# Reshaping a minibinder for a YbeY-family metalloprotein

The target is a YbeY/UPF0054 family metalloprotein from Oomycota, possibly a single domain of the full protein.

Target sequence: MVQVTKAFAAQLRNYPTLSARALDAQVKAMVRSIQCPGGPWDVGVMLTSDKHIQQLNRKYRDKDKPTDILSFPFHKITRPGRFPRVSSREERYLGDIYISPAYVHRQCVNGELDEDTTIEQRMSILLAHGICHLMGYDHEKDDEFERMQKAEAYILKRYTQFLPPAYTNSNTKKDEPATTE

The binder is a 72-residue helical miniprotein.

Starting sequence: MREKIEELIEELRSSGEDDRIRRLIEILESSGGNESNIRIFLREVRKFPPDIRILLIRLYRYFSGEYVPIRR

Modelled complex:
């Protein structure tokens, strides 16, 4: 479920093309695209301020600066991309993702991204990236990096097939992973 | 790491959800992997606000020996 924090709620109007409902539909479609077993698996997504995500980054990663995304996995997944076996509905939960749309906006306008990447396209790329982290992928080692890029591309290529018709009009960038050299 | 656990517990106790959080911490602190108690914990933790939920999950993973780092 995608939520907007109180710290960010007033700023959301500055991003009229972003919708919590549209992003929630995307997250659900992305989880379905990787063939989640037993029924729907949930992902918590928080759209929050730079200040709040900086506080989280300092608290949990010892980095006192804002960032675009932080992922908080629920399961320890030893084989990346394999859903853990769970015995209850409550365990069908991958974890939580925090994103700062203000940080993402700056990425889009500062020339850090290829060509005319829109904020909506970047948000989709980051959601796929975050879901891969919740699924146990990482990019610290060279072989891990390649596997995560492929997983991100797989999600980005497929997730639109699982969107409700009301949300199929979004323009997604081609299968370009968030993880880069 | 054990010193960080005491800080996490103290932060949770000061969060304003005292009775529910206290019971969940007691479940985690009781050793022996009681499956019934862990199931209760997992059911209840998802009902909390996100910032509290991530603290409780981090504490749960620490006690289970299955700590998972936060990623960017």
């Amino acid at each position: 479920m995608v939520q907007v924090t109180k710290a960010f709620a007033a700023q959301l109007r500055n991003y009229p093309t972003l919708s919590a409902r549209a992003l929630d539909a995307q997250v659900k479609a992305m989880v379905r695209s990787i063939q989640c077993p037993g029924g729907p698996w949930d992902v918590g997504v928080m759209l929050t301020s730079d200040k709040h995500i900086q506080q989280l980054n300092r608290k949990y990663r010892d980095k006192d600066k804002p960032t675009d995304i932080l992922s908080f996995p629920f399961h320890k997944i030893t084989r990346p991309g394999r859903f853990p076996r769970v015995s209850s509905r409550e365990e069908r939960y991958l974890g939580d993702i925090y994103i700062s749309p203000a940080y993402v906006h700056r990425q889009c306008v500062n020339g850090e991204l290829d060509e005319d990447t829109t904020i909506e396209q970047r948000m989709s790329i980051l959601l796929a990236h975050g879901i891969c982290h919740l699924m146990g992928y990482d990019h610290e080692k060279d072989d891990e990096f390649e596997r995560m890029q492929k997983a991100e591309a797989y999600i980005l290529k497929r997730y639109t097939q699982f969107l409700p018709p009301a949300y199929t009009n979004s323009n997604t960038k081609k299968d370009e992973p968030a993880t880069t050299e | 790491m054990r010193e960080k656990i005491e800080e996490l517990i103290e932060e949770l106790r000061s969060s304003g959800e005292d009775d529910r959080i206290r019971r969940l911490i007691e479940i985690l602190e009781s050793s022996g992997g009681n499956e019934s108690n862990i199931r209760i914990f997992l059911r209840e933790v998802r009902k909390f606000p996100p910032d509290i939920r991530i603290l409780l999950i981090r504490l749960y993973r620490y006690f289970s020996g299955e700590y998972v780092p936060i990623r960017r």

The site on the target spans a helix bearing Y60, strands bearing F72 and Y98, an acidic loop and helix region around E90, and the histidines H129, H133 and H139. The binder meets it mainly with helices 3 and 4 and a C-terminal loop. All structures and binding effects here are computed, and none is measured. Each step makes substitutions in the binder and is compared with the parent sequence, the best design up to that point.

Step 1. R46→K/R72→N is predicted to be harmful to binding. In helix 3, K46 keeps the salt bridge to target D42 but loses arginine's contacts with target Y93 and the E90 backbone. At the C-terminus, N72 gains a hydrogen bond to target R61 but gives up the salt bridge to target D68. Either loss could be responsible.

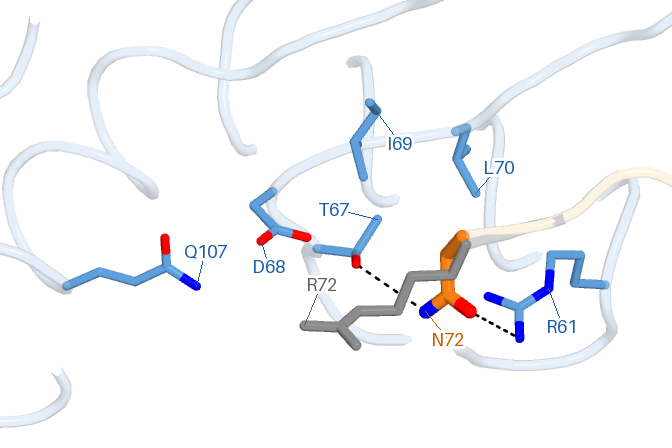
R72→N near target R61, T67 and D68, with the old side chain gray, the new one orange and target residues blue. Only one of the repeated predictions is pictured each time, with dashes for its possible hydrogen bonds; the discussion ignores those that don't recur across predictions.

Step 2. The L42→V variant is modelled to bind less tightly than the parent sequence. This helix 3 position still touches target F74 and E91, and adds E90. The shorter, branched valine may fit less snugly, and binder D51 and R53 lose hydrogen bonds to target tyrosines.

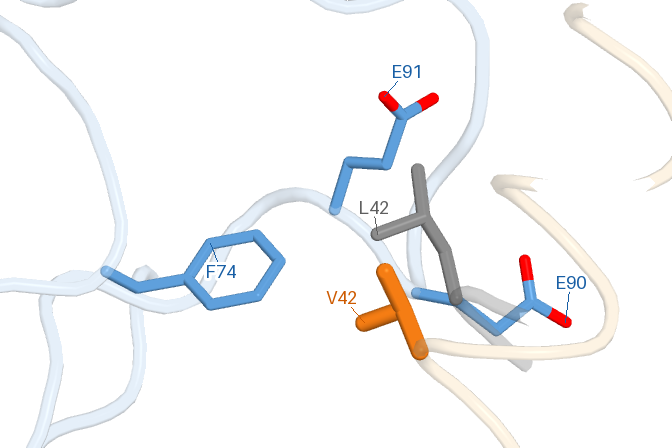
L42→V beside target F74, E90 and E91.

Step 3. With I57→F, the binder is expected to bind less tightly. The ring on helix 4 retains target F74 and reaches Y93, but binder R53 loses its hydrogen bond to that tyrosine. The added bulk may disturb its neighbors.

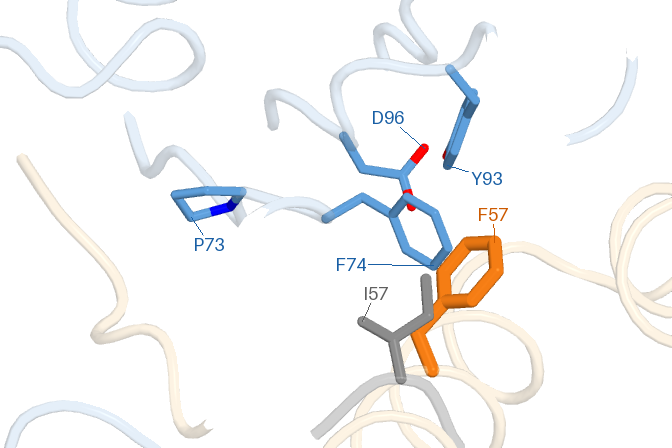
I57→F with target P73, F74, Y93 and D96.

Step 4. L55→N/E66→K gives a large loss in predicted affinity. In helix 4, N55 forms a hydrogen bond to target Y60, which leucine only grazed. In the loop, E66 rested against target K76, while K66 hardly reaches it. Repulsion between the lysines is plausible, though the two substitutions are not separated.

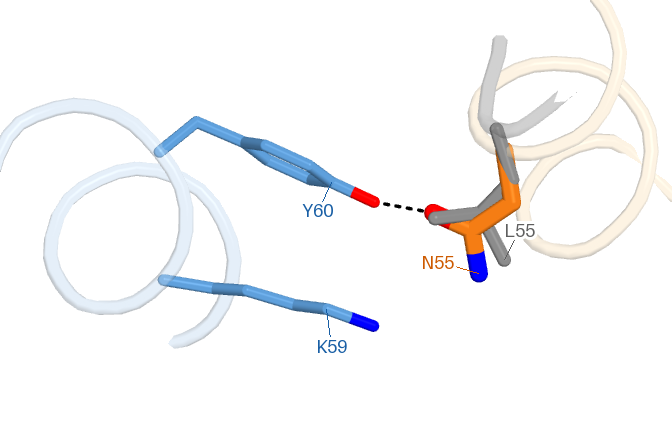
L55→N beside target K59 and Y60.

Step 5. L55→I is computed to be inconsequential for binding. Both side chains only brush target K59 and Y60, so this looks like an edge position. Binder D51 loses its hydrogen bonds to target Y98 here too, a warning against blaming that loss alone in other steps.

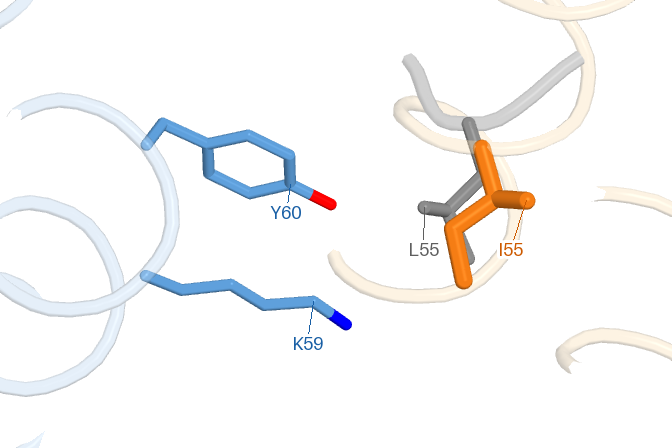
L55→I beside target K59 and Y60.

Step 6. The R43→A variant is predicted to bind less tightly than its parent. Arginine on helix 3 lies against target E90, which alanine scarcely reaches, and binder R46 loses its bond to the E90 backbone. A long, positive side chain probably suits this acidic patch.

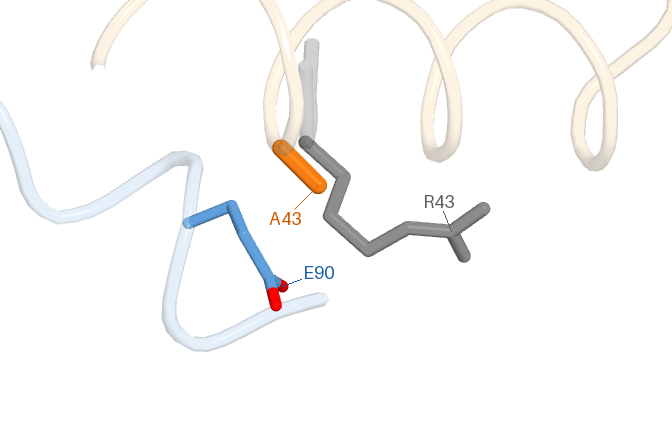
R43→A beside target E90.

Step 7. With V68→D, weaker binding is expected. The loop valine contacts target P73, H75 and K76; aspartate makes a salt bridge to K76 but leaves the other two. An exposed ion pair apparently does not repay the lost packing.

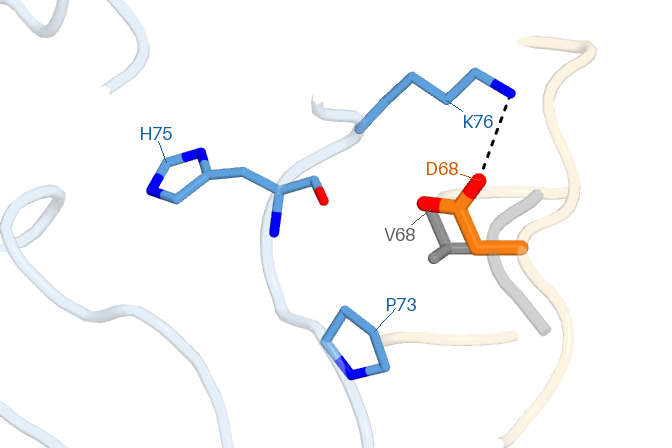
V68→D with target P73, H75 and K76.

Step 8. E66→D/I70→V brings a gain in predicted affinity and becomes the parent sequence. D66 keeps a negative charge against target K76. V70, also in the loop, preserves contact with target Y60, R61 and F72 and adds L70. The smaller side chain may settle in better, but neither substitution can be credited alone.

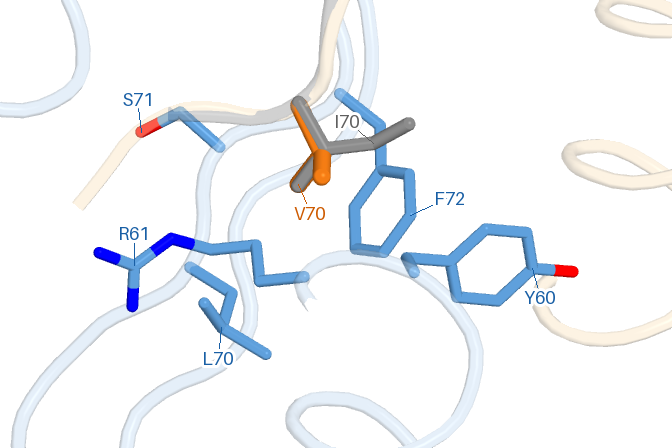
I70→V among target Y60, R61, L70, S71 and F72.

Step 9. I54→V/R72→Q is harmful to modelled binding. In helix 4, V54 still meets target Y60, F72 and Y98 but no longer D96. Q72 keeps the hydrogen bonds to target T67 and the histidines, yet as a neutral residue it cannot form the salt bridge to D68.

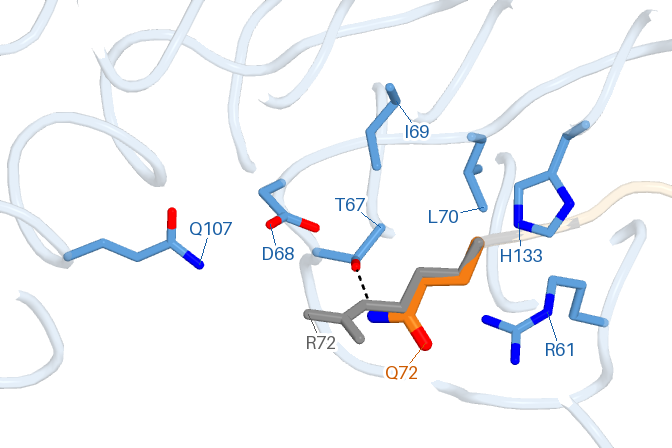
R72→Q near target T67, D68 and H133.

Step 10. The R43→K/D51→Y variant is predicted to bind far less tightly than its parent. K43 shifts from target E90 to E91. In helix 4, D51 hydrogen-bonds to target H52 and Y98, whereas tyrosine makes only glancing contact with Y98. Losing this polar anchor may matter, though K43 could share the blame.

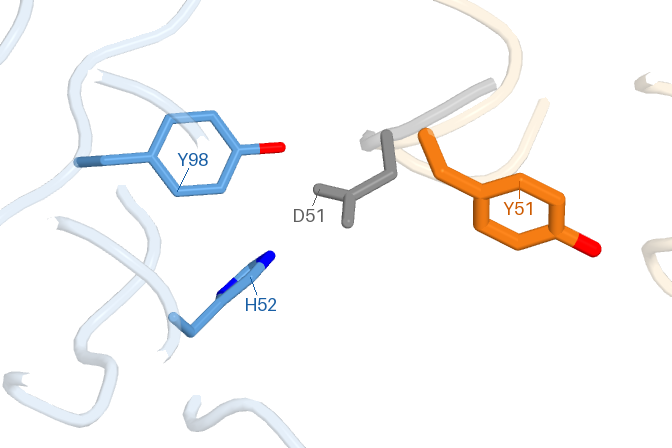
D51→Y beside target H52 and Y98.

Step 11. With I54→V/V70→W, much weaker binding is expected. No reliable bound structure emerges, so the new contacts are unknown. Tryptophan may be too large for the space valine fills among target Y60, R61, L70 and F72, but position 54 changes as well.

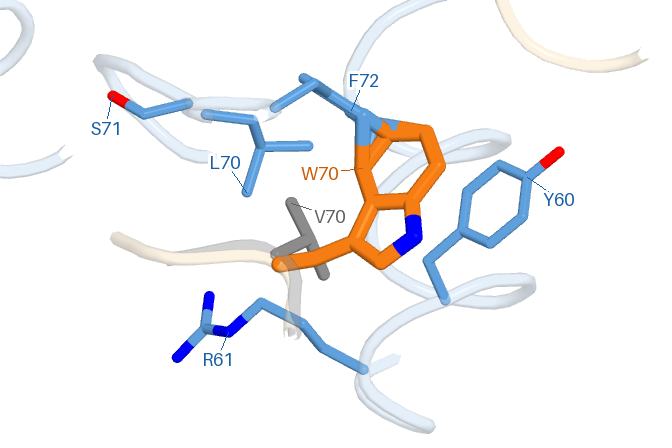
V70→W with target Y60, R61, L70 and F72.

Step 12. R58→V yields a gain in predicted affinity and is carried forward. Arginine on helix 4 touches target Y60, while valine touches both Y60 and F72. A compact hydrophobic group seems to suit these rings better than a charged one. Helix 1 also engages further, with binder K4 bonding to the target K59 backbone and L8 meeting target Y60.

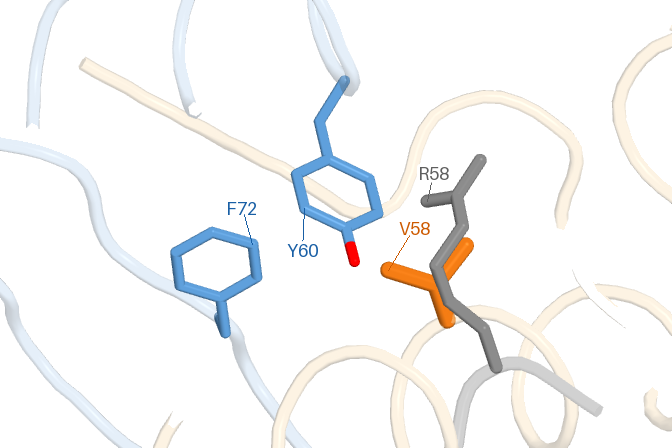
R58→V beside target Y60 and F72.

Step 13. I54→A/R72→Q is predicted to harm binding. Isoleucine now spans target L56, Y60, F72, D96 and Y98, of which alanine retains only F72. Q72 adds a hydrogen bond to target R61 but again lacks the D68 salt bridge. As in step 9, the two effects are entangled.

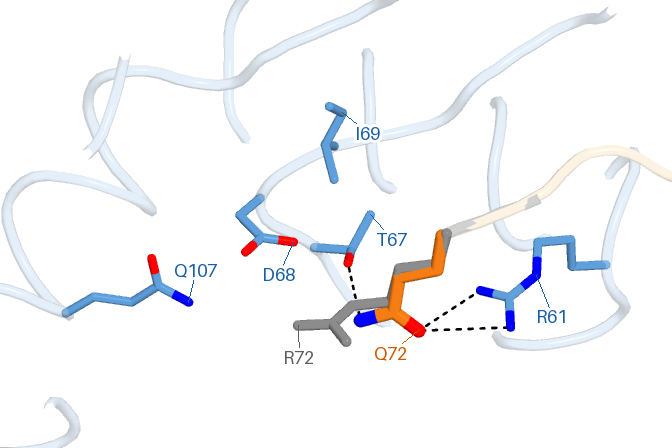
R72→Q near target R61, T67 and D68.

Step 14. The D66→Y variant is computed to bind much less tightly than its parent. Aspartate by now only skims target K76, while tyrosine lies against both H75 and K76, so direct contacts do not explain the result. Together with step 4, it suggests that negative charge is useful here.

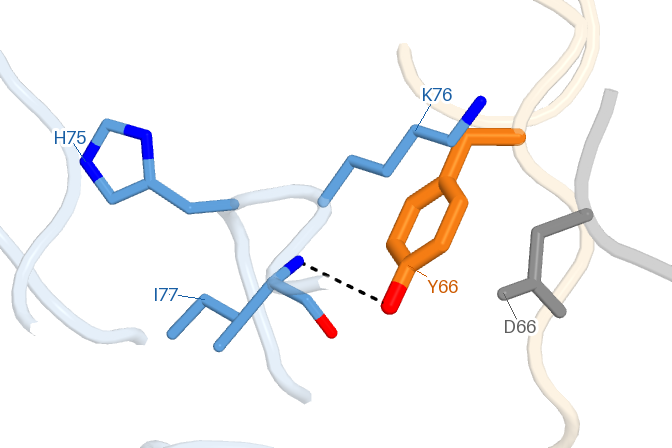
D66→Y with target H75, K76 and I77.

Step 15. With Y67→D, the binder is expected to bind more tightly, and this becomes the parent sequence. Neither residue makes lasting contact with the target, so the contacts offer no explanation. A change in the loop's shape or charge is possible.

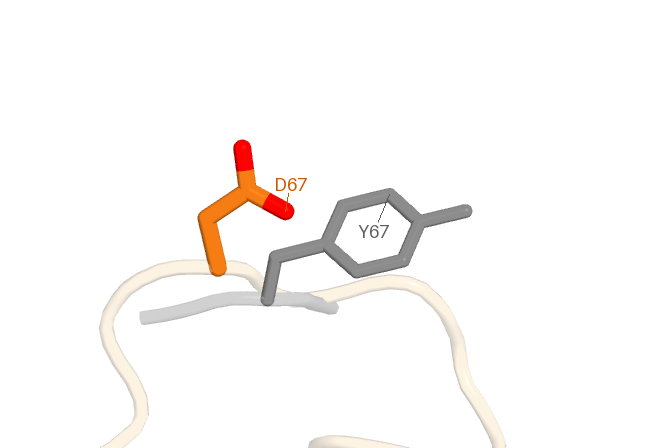
Y67→D, with no target residue close enough to be drawn.

Step 16. R71→Y causes a loss in predicted affinity. This loop residue keeps its backbone hydrogen bond to target S71 and its contact with H133. The ring also meets target P73 and D138, but the salt bridge to D138 disappears, suggesting that charge matters more than added surface.

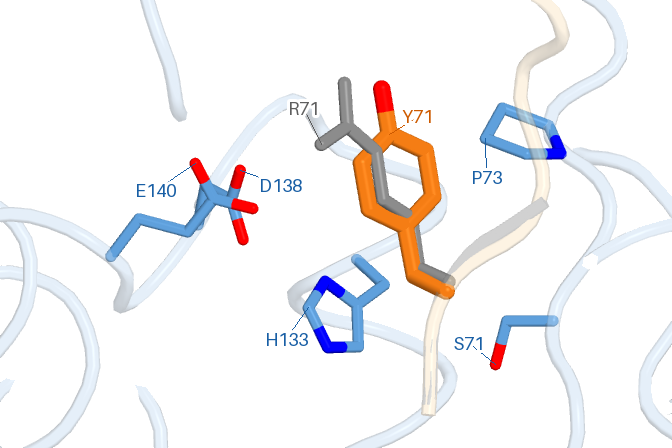
R71→Y with target S71, P73, H133, D138 and E140.

Step 17. P69→E/R71→Y is very harmful to predicted binding. Y71 behaves as before, while loop position 69 goes from light contact with target S71, F72 and P73 to P73 alone. The loss exceeds that of R71→Y by itself, perhaps because proline's rigidity holds the loop in shape.

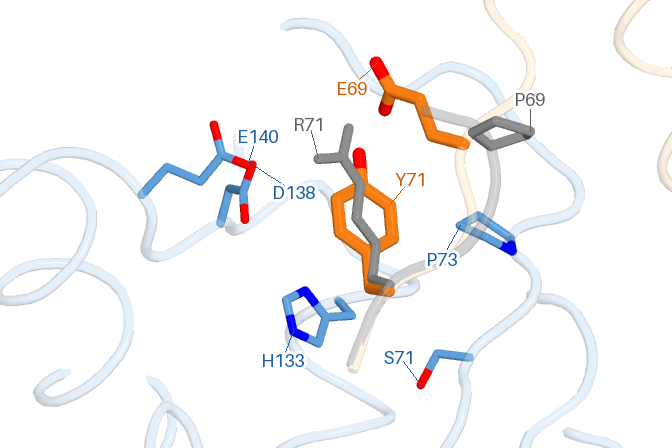
P69→E/R71→Y near target S71, P73, H133 and D138.

The best design is the one from step 15, carrying R58→V/E66→D/Y67→D/I70→V. It is predicted to bind far better than the starting sequence, and its interface is modelled with confidence.

Final sequence: MREKIEELIEELRSSGEDDRIRRLIEILESSGGNESNIRIFLREVRKFPPDIRILLIVLYRYFSGDDVPVRR

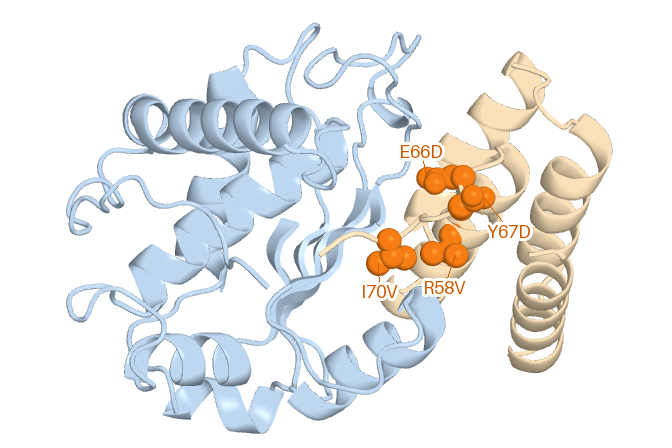
The final complex, with the target pale blue, the binder pale orange and side chains that differ from the start as orange spheres.

## What this target wants from a binder

The predictions favor aliphatic side chains of moderate size against the target's aromatic surface: binder L42 and I57 at target F74, and I54, V58 and V70 around target F72 and Y60. Size matters in both directions, since valine at 42 and phenylalanine at 57 each lower predicted affinity.

Around this core, they favor arginines facing target acids: binder R43 near E90 and E91, R46 at D42, R71 at D138 and R72 at D68. The backbone of binder R71 pairs with target S71, and that of R72 bonds to the histidines. Binder D51 supplies hydrogen bonds to target H52 and Y98. The loop does best with aspartates at 66 and 67, valine at 68 and proline at 69, while position 55 tolerates leucine or isoleucine. The support for positions 46, 51, 54, 70 and 72 comes only from paired substitutions and is less certain.

The predictions argue against removing those arginines, shrinking I54, or placing large aromatics at 51, 57, 66, 70 or 71. They also warn against judging a substitution by its new contacts, as D68 and Y66 on the binder each add an interaction and still weaken modelled binding.